Nanobody substitutions against plasmid maintenance system killer protein

The target is the bacterial plasmid maintenance system killer protein.

Target sequence: MNIYTEDEALIELLEEGCTNDKRYKKLPKDVIKGYIKAYNHLRAATRIEDLFRVGSLHYERLKGNLKDLESVRCTGRWRLIFKSSAIDGSLIITEIELIEISNHYGD

Starting nanobody, numbered sequentially along the chain: QLQLVESGGGLVQAGGSLRLSCTASGSFHAVGWFRQGPGKEREFVAVIIAESNSTYYVDSVKGRFTISRDNAKNTLYLQMNSLKSEDTAVYYCAAGQTIHEDGYDYWGKGTRVTVSS

A model of the two together, with the target as the first chain:
């Protein structure tokens, strides 16, 4: 299973623990740690149900016009937004694309 | 400084095509199109994610509309093909730092598209 993103800020947060990107440079450190922890859970997953079994992740599909996207909790109101892809007709995850970290999905 | 200016609206017959443009200065994570038809709420049409060029569309336009951009010109496009009367609306360019619908902080004034039967 492959996790990827072309968003350099998300990569910098994983590799350096910080970034100068205006979206995330003021992110509290506990949110950054939560993002890395969520990322490691995604890496360990083989099937969608694996994400449901980790209660602290609070895995959800987004609603409405972005229903093809998914979220897991980093900490508090902050969520990691991503898109998973699976083998045709199966629940086996082949790829995860990281999209953004956001506090707009808290509640 | 951070201004969004739409162009390309007009009158077109059903089945026709139209290309909308939006000039956007500045750096945004999410840039997209919304529309508001007569007597309707404003609705999401399409978005492009700046970092990946990934695109997302409302179901009613999938396969007919294509969002794209030209980074050299700071221009966002919406190619609209196989137009239907229900596509009649004012089309707005919007930009923000999240793809969440409440996260679009910058909006253009809109460009009118009328599809006649």

All structures and binding effects described here come from computed models of the complex, not from measurements.

The first mutant, F28E + Q97D, has improved predicted binding. Binder F28 has no steady contact, while Q97 rests against target R23. Both new carboxylates form salt bridges with target K22, and D97 keeps the R23 contact. Acidic side chains appear to suit this basic loop, though neither substitution is tested alone. This mutant becomes the template, the best design so far, on which further mutants are built.

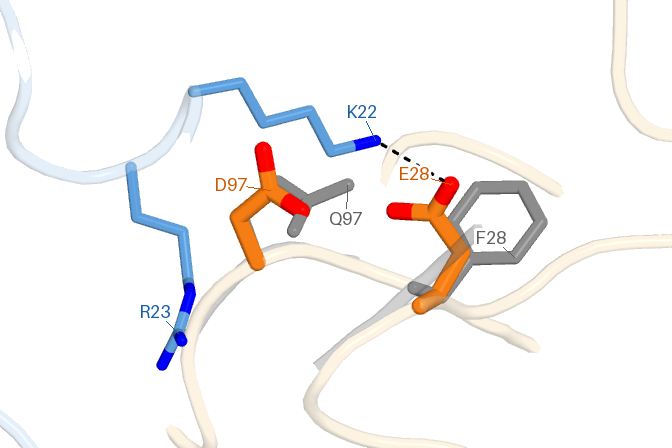
F28E + Q97D beside target K22 and R23, with old side chains in gray, new ones in orange and target residues in blue. Throughout, dashed lines are the polar contacts of just the one model drawn; some don't hold up in repeat predictions, and the text doesn't count them.

T98S has a positive predicted effect. Serine keeps threonine's hydrogen bond to target E100 but gives up the packing against target H104, and binder H100 gains a backbone hydrogen bond to target Y105. Removing the methyl group while keeping the hydroxyl may let the loop settle more comfortably. S98 joins the template.

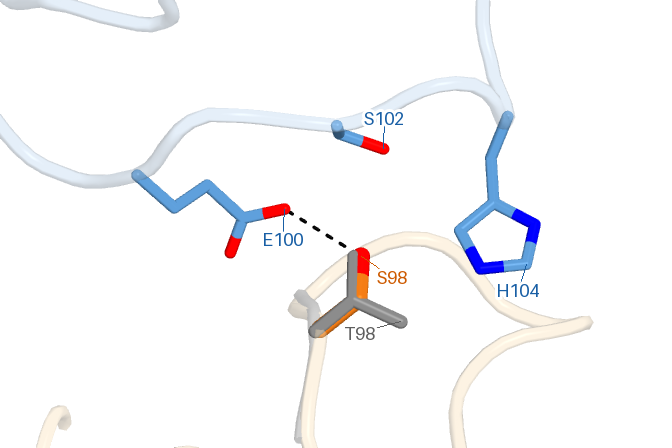
T98S with target E100, S102 and H104.

With I49V + Y56V, predicted binding is stronger. Both original side chains touch target I99, and Y56 also meets target L69. Afterward, V49 only grazes target I99, while V56 lies against target L66, which binder F44 no longer contacts. Smaller nonpolar groups may fit this hydrophobic patch better, but their separate contributions are unknown. Both are carried forward.

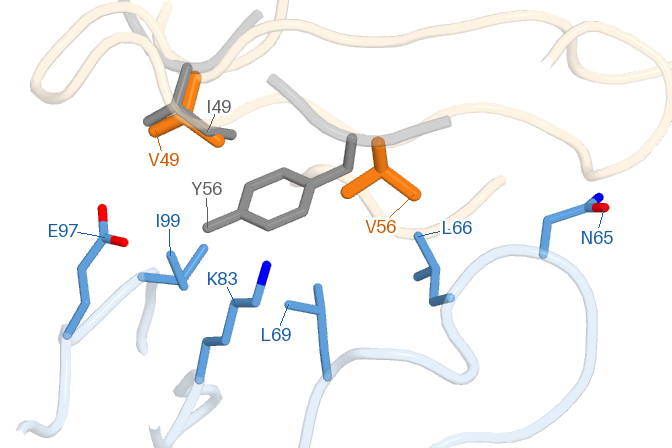
I49V + Y56V near target L66, L69 and I99.

E51G reduces predicted binding. Binder E51 lies against the like-charged target D7, but also forms a salt bridge with target R23. Glycine removes both interactions. New hydrogen bonds appear elsewhere, yet binder D97 loses target K22 and R23, and binder S52 loses its hydrogen bond to target E97. The glutamate's contacts seem to outweigh any repulsion, and the template keeps it.

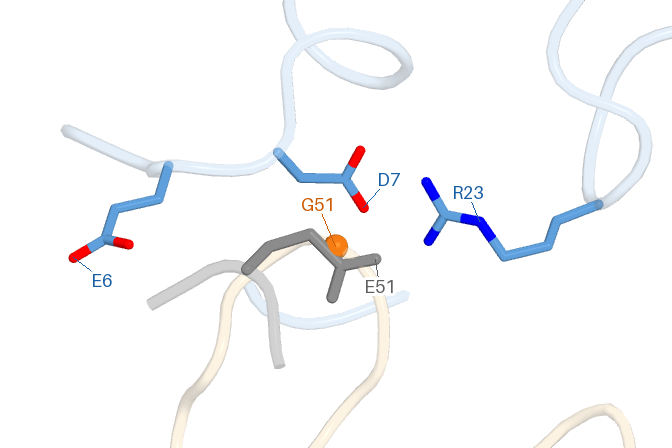
E51G beside target E6, D7 and R23.

For E28Q + S98M, predicted binding is much weaker. Neutral Q28 gives up the salt bridge to target K22. M98 leans on target H104 but lacks the hydroxyl that bonds to target E100, and binder H100 loses its hydrogen bond to the H104 backbone. Added packing apparently cannot replace these polar contacts, so neither substitution is kept.

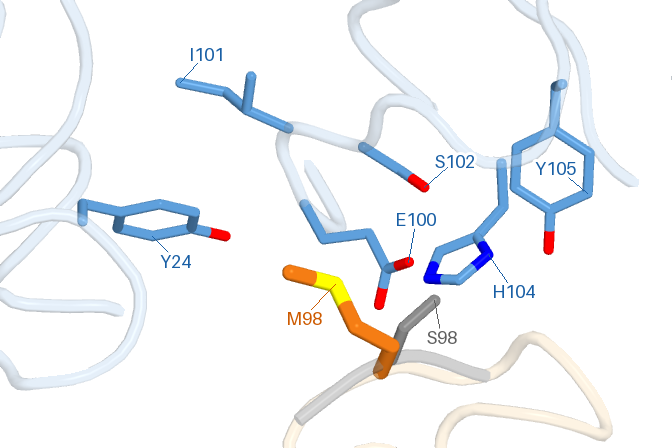
S98M among target E100, S102, H104 and Y105.

The predicted effect of S52P + D102N is strongly negative. Proline cannot make serine's hydrogen bond to target E97, and neighboring binder E51 loses its salt bridge to target R23, perhaps because proline constrains the loop. Binder residue 102 hardly reaches target H104 in either form, although its lost charge could still matter. The template stands.

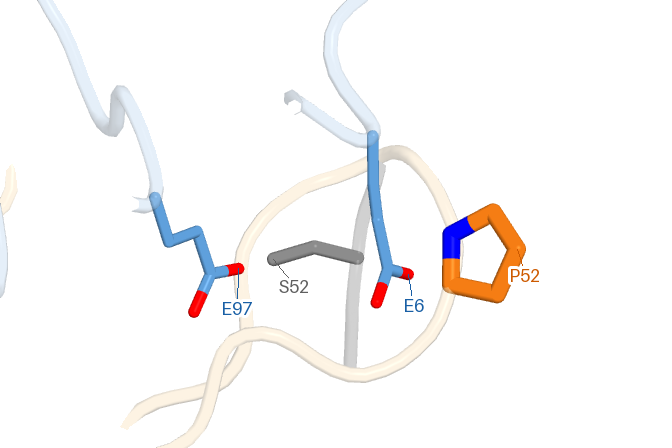
S52P with target E6 and E97.

E51D + S98R greatly reduces predicted binding and is set aside. The nanobody cannot be placed reliably, so its new contacts are unknown. Aspartate may be too short to preserve the bridge to target R23, and arginine may be too bulky where serine bonds to target E100, despite its complementary charge.

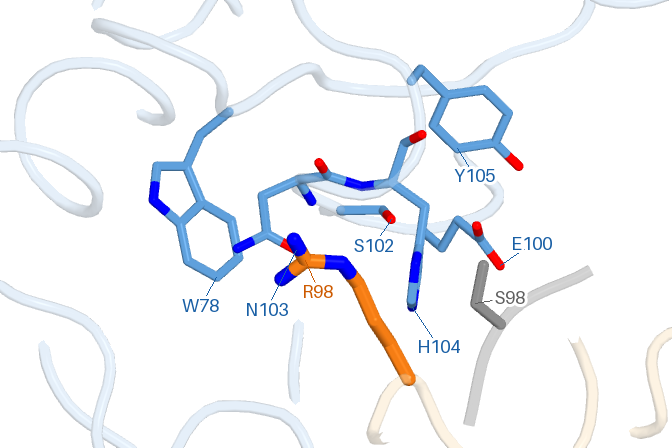
S98R laid onto the template's pose, near target W78, E100 and H104.

With V56Y + S98I, predicted binding is far weaker, and no dependable arrangement of the complex emerges. Isoleucine cannot supply the side-chain hydrogen bond to target E100. Tyrosine adds bulk where valine meets target L66, but earlier designs accommodate it, which casts more suspicion on I98 without isolating it. The template retains V56 and S98.

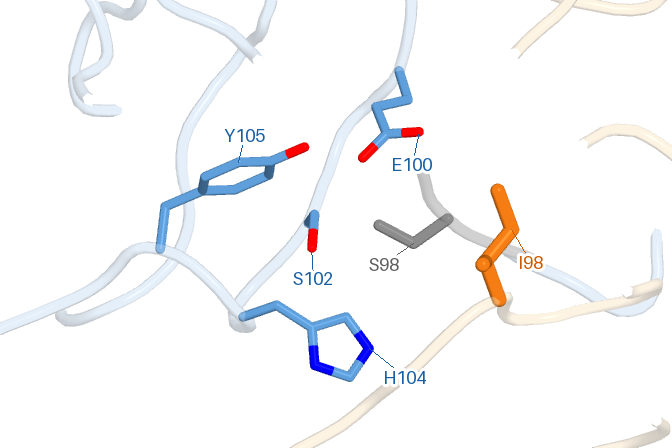
S98I overlaid on the template's pose, with target E100, S102, H104 and Y105.

H29W + E51N has a large negative predicted effect and is dropped. In the template, binder H29 hydrogen bonds to target R23 and E100, while E51 pairs with that same arginine. The mutant's placement is uncertain, but a larger ring and a neutral amide could plausibly disrupt this network.

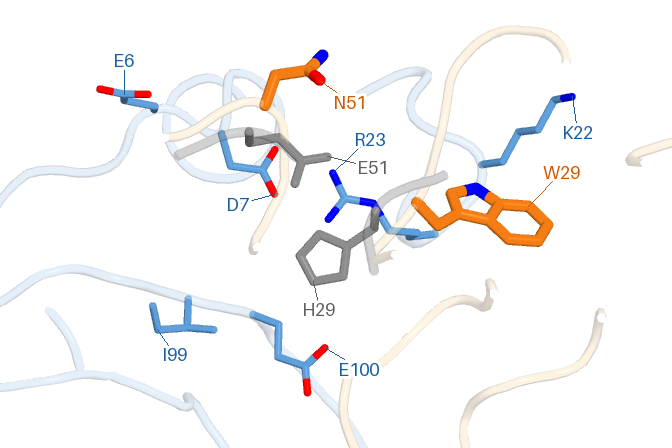
H29W + E51N near target D7, R23 and E100.

S54G + D102N makes predicted binding much weaker. Glycine removes the hydrogen bond from binder S54 to target E97, the nanobody shifts, and binder K62 loses its salt bridge to target D68. Binder residue 102 again stays at the fringe of target H104. The missing hydroxyl is a plausible cause, but D102N is shared with the proline mutant and could contribute to both results. Neither substitution is retained.

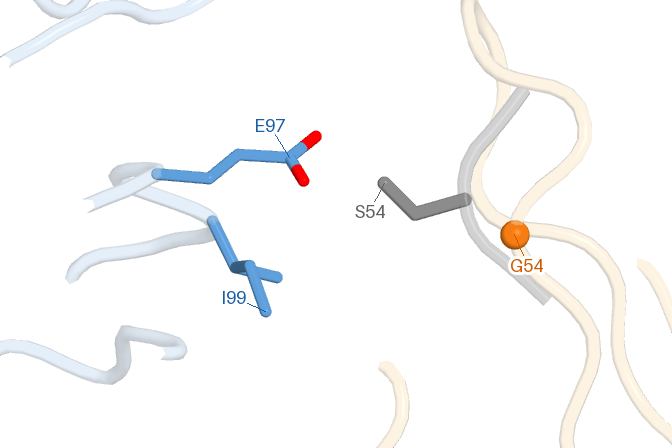
S54G beside target E97 and I99.

V49T lowers predicted binding. Valine and the similarly shaped, more polar threonine both make only marginal contact with target I99, so the effect seems indirect. Binder S52 loses its bond to target E97, and binder D97 loses target K22 and R23. Contacts gained by binder S27, H29 and E51 apparently do not compensate, and the template stays as it is.

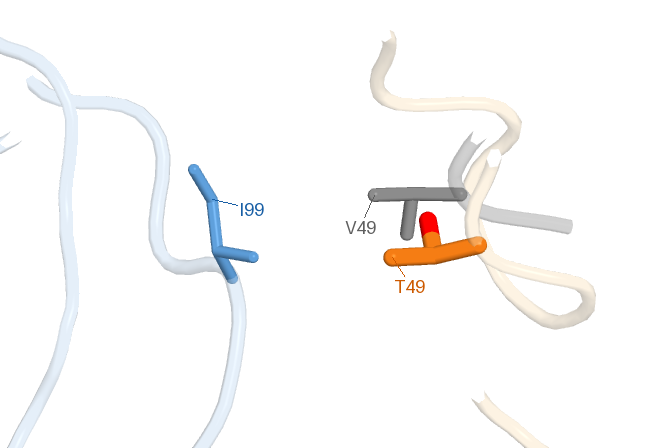
V49T next to target I99.

For S98T + H100E, the predicted effect is strongly negative, with no trustworthy model of the complex. In the template, binder H100 nestles against target H104 and Y105 and hydrogen bonds with both. Glutamate removes the ring and adds a charge that may suit this aromatic patch poorly. S98T also reverses an earlier favorable substitution. Both are discarded.

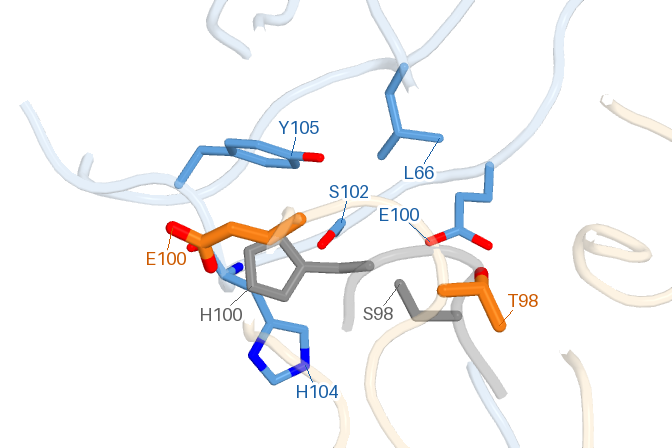
S98T + H100E with target E100, H104 and Y105.

H29F + D102S sharply reduces predicted binding and leaves the nanobody's position unresolved. Phenylalanine keeps a ring but lacks the nitrogens with which histidine bonds to target R23 and E100. Binder D102 scarcely contacts the target, though it might help shape its own loop. Either loss could matter, and the template keeps both residues.

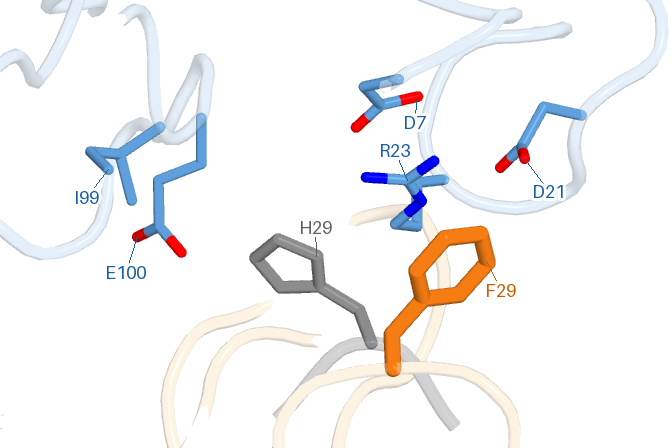
H29F laid onto the template's pose, near target D21, R23 and E100.

E51T + I99V leaves predicted binding far weaker. Threonine still touches target D7 but has no charge to pair with target R23. At binder position 99, valine preserves the backbone hydrogen bond to target E100 but, one carbon smaller, no longer reaches target L66. The nanobody moves, and binder H100 loses its bond to the backbone of target H104. Either substitution could be responsible, and neither is kept.

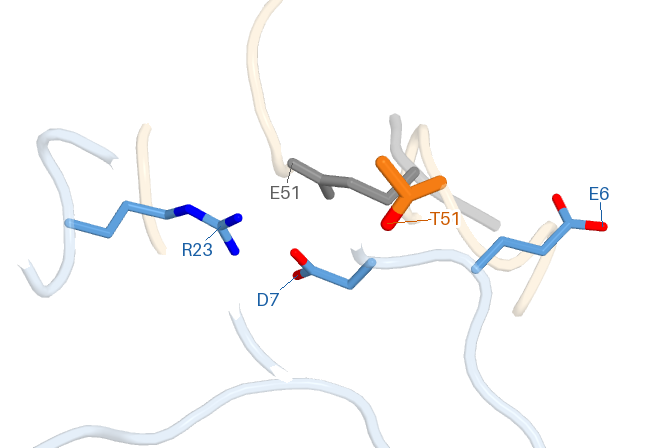
E51T beside target E6, D7 and R23.

With V31M + V49T, predicted binding is improved. Binder residue 31 makes no consistent contact with the target before or after, and residue 49 still only brushes target I99. Binder E51 gains packing against target R23 while nearing the like-charged target D21. Binder D97 trades target K22 and R23 for a hydrogen bond to target H104, and binder S52 loses its bond to target E97. Since V49T alone is unfavorable, M31 makes the difference in this background. The contacts do not readily explain why, though methionine may alter packing within the nanobody. Both substitutions enter the template.

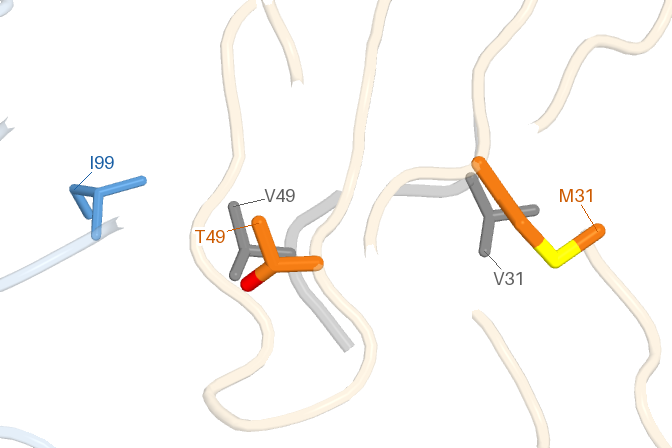
V31M + V49T with target I99.

The predicted effect of H29F + H100R is strongly negative, and the complex is too uncertain to show new contacts. Phenylalanine again cannot make histidine's hydrogen bonds to target R23 and E100, while a long, charged arginine may fit poorly where binder H100 rests against target H104 and Y105. The template keeps both histidines.

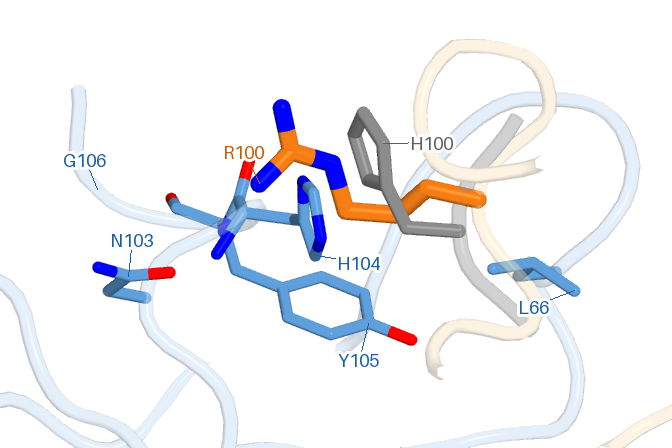
H100R laid onto the template's pose, near target L66, H104 and Y105.

The best design overall carries F28E + V31M + I49T + Y56V + Q97D + T98S. Its predicted binding is far stronger than the starting nanobody's, and its interface is modelled with confidence.

Final sequence: QLQLVESGGGLVQAGGSLRLSCTASGSEHAMGWFRQGPGKEREFVAVITAESNSTVYVDSVKGRFTISRDNAKNTLYLQMNSLKSEDTAVYYCAAGDSIHEDGYDYWGKGTRVTVSS

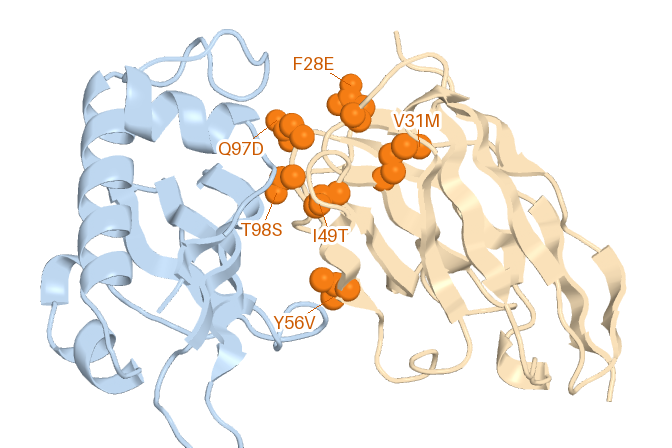
The whole final complex, with the target in pale blue, the binder in pale orange and side chains that differ from the start as orange spheres.

Against this target, the predictions favor acidic side chains facing the basic loop, with binder E28 pairing with target K22 and binder E51 with target R23. Binder D97 accompanies them, though its final partner is target H104. They favor histidine at binder position 29, bridging target R23 and E100, and at position 100, against target H104 and Y105. Small hydroxyl side chains suit the strand glutamates, with binder S54 bonding to target E97 and binder S98 to target E100. Nonpolar binder V56 and I99 cover target L66, while binder D59 and K62, never varied, pair with target K67 and D68. Binder T49 is favored only alongside M31.

The predictions argue against bulky side chains at binder position 98, shortening or neutralizing E51, and replacing either histidine. Proline at 52, glycine at 54, valine at 99 and loss of the charge at 102 also appear only in mutants with weaker predicted binding. Most of these cautions come from paired substitutions, so the individual costs remain uncertain.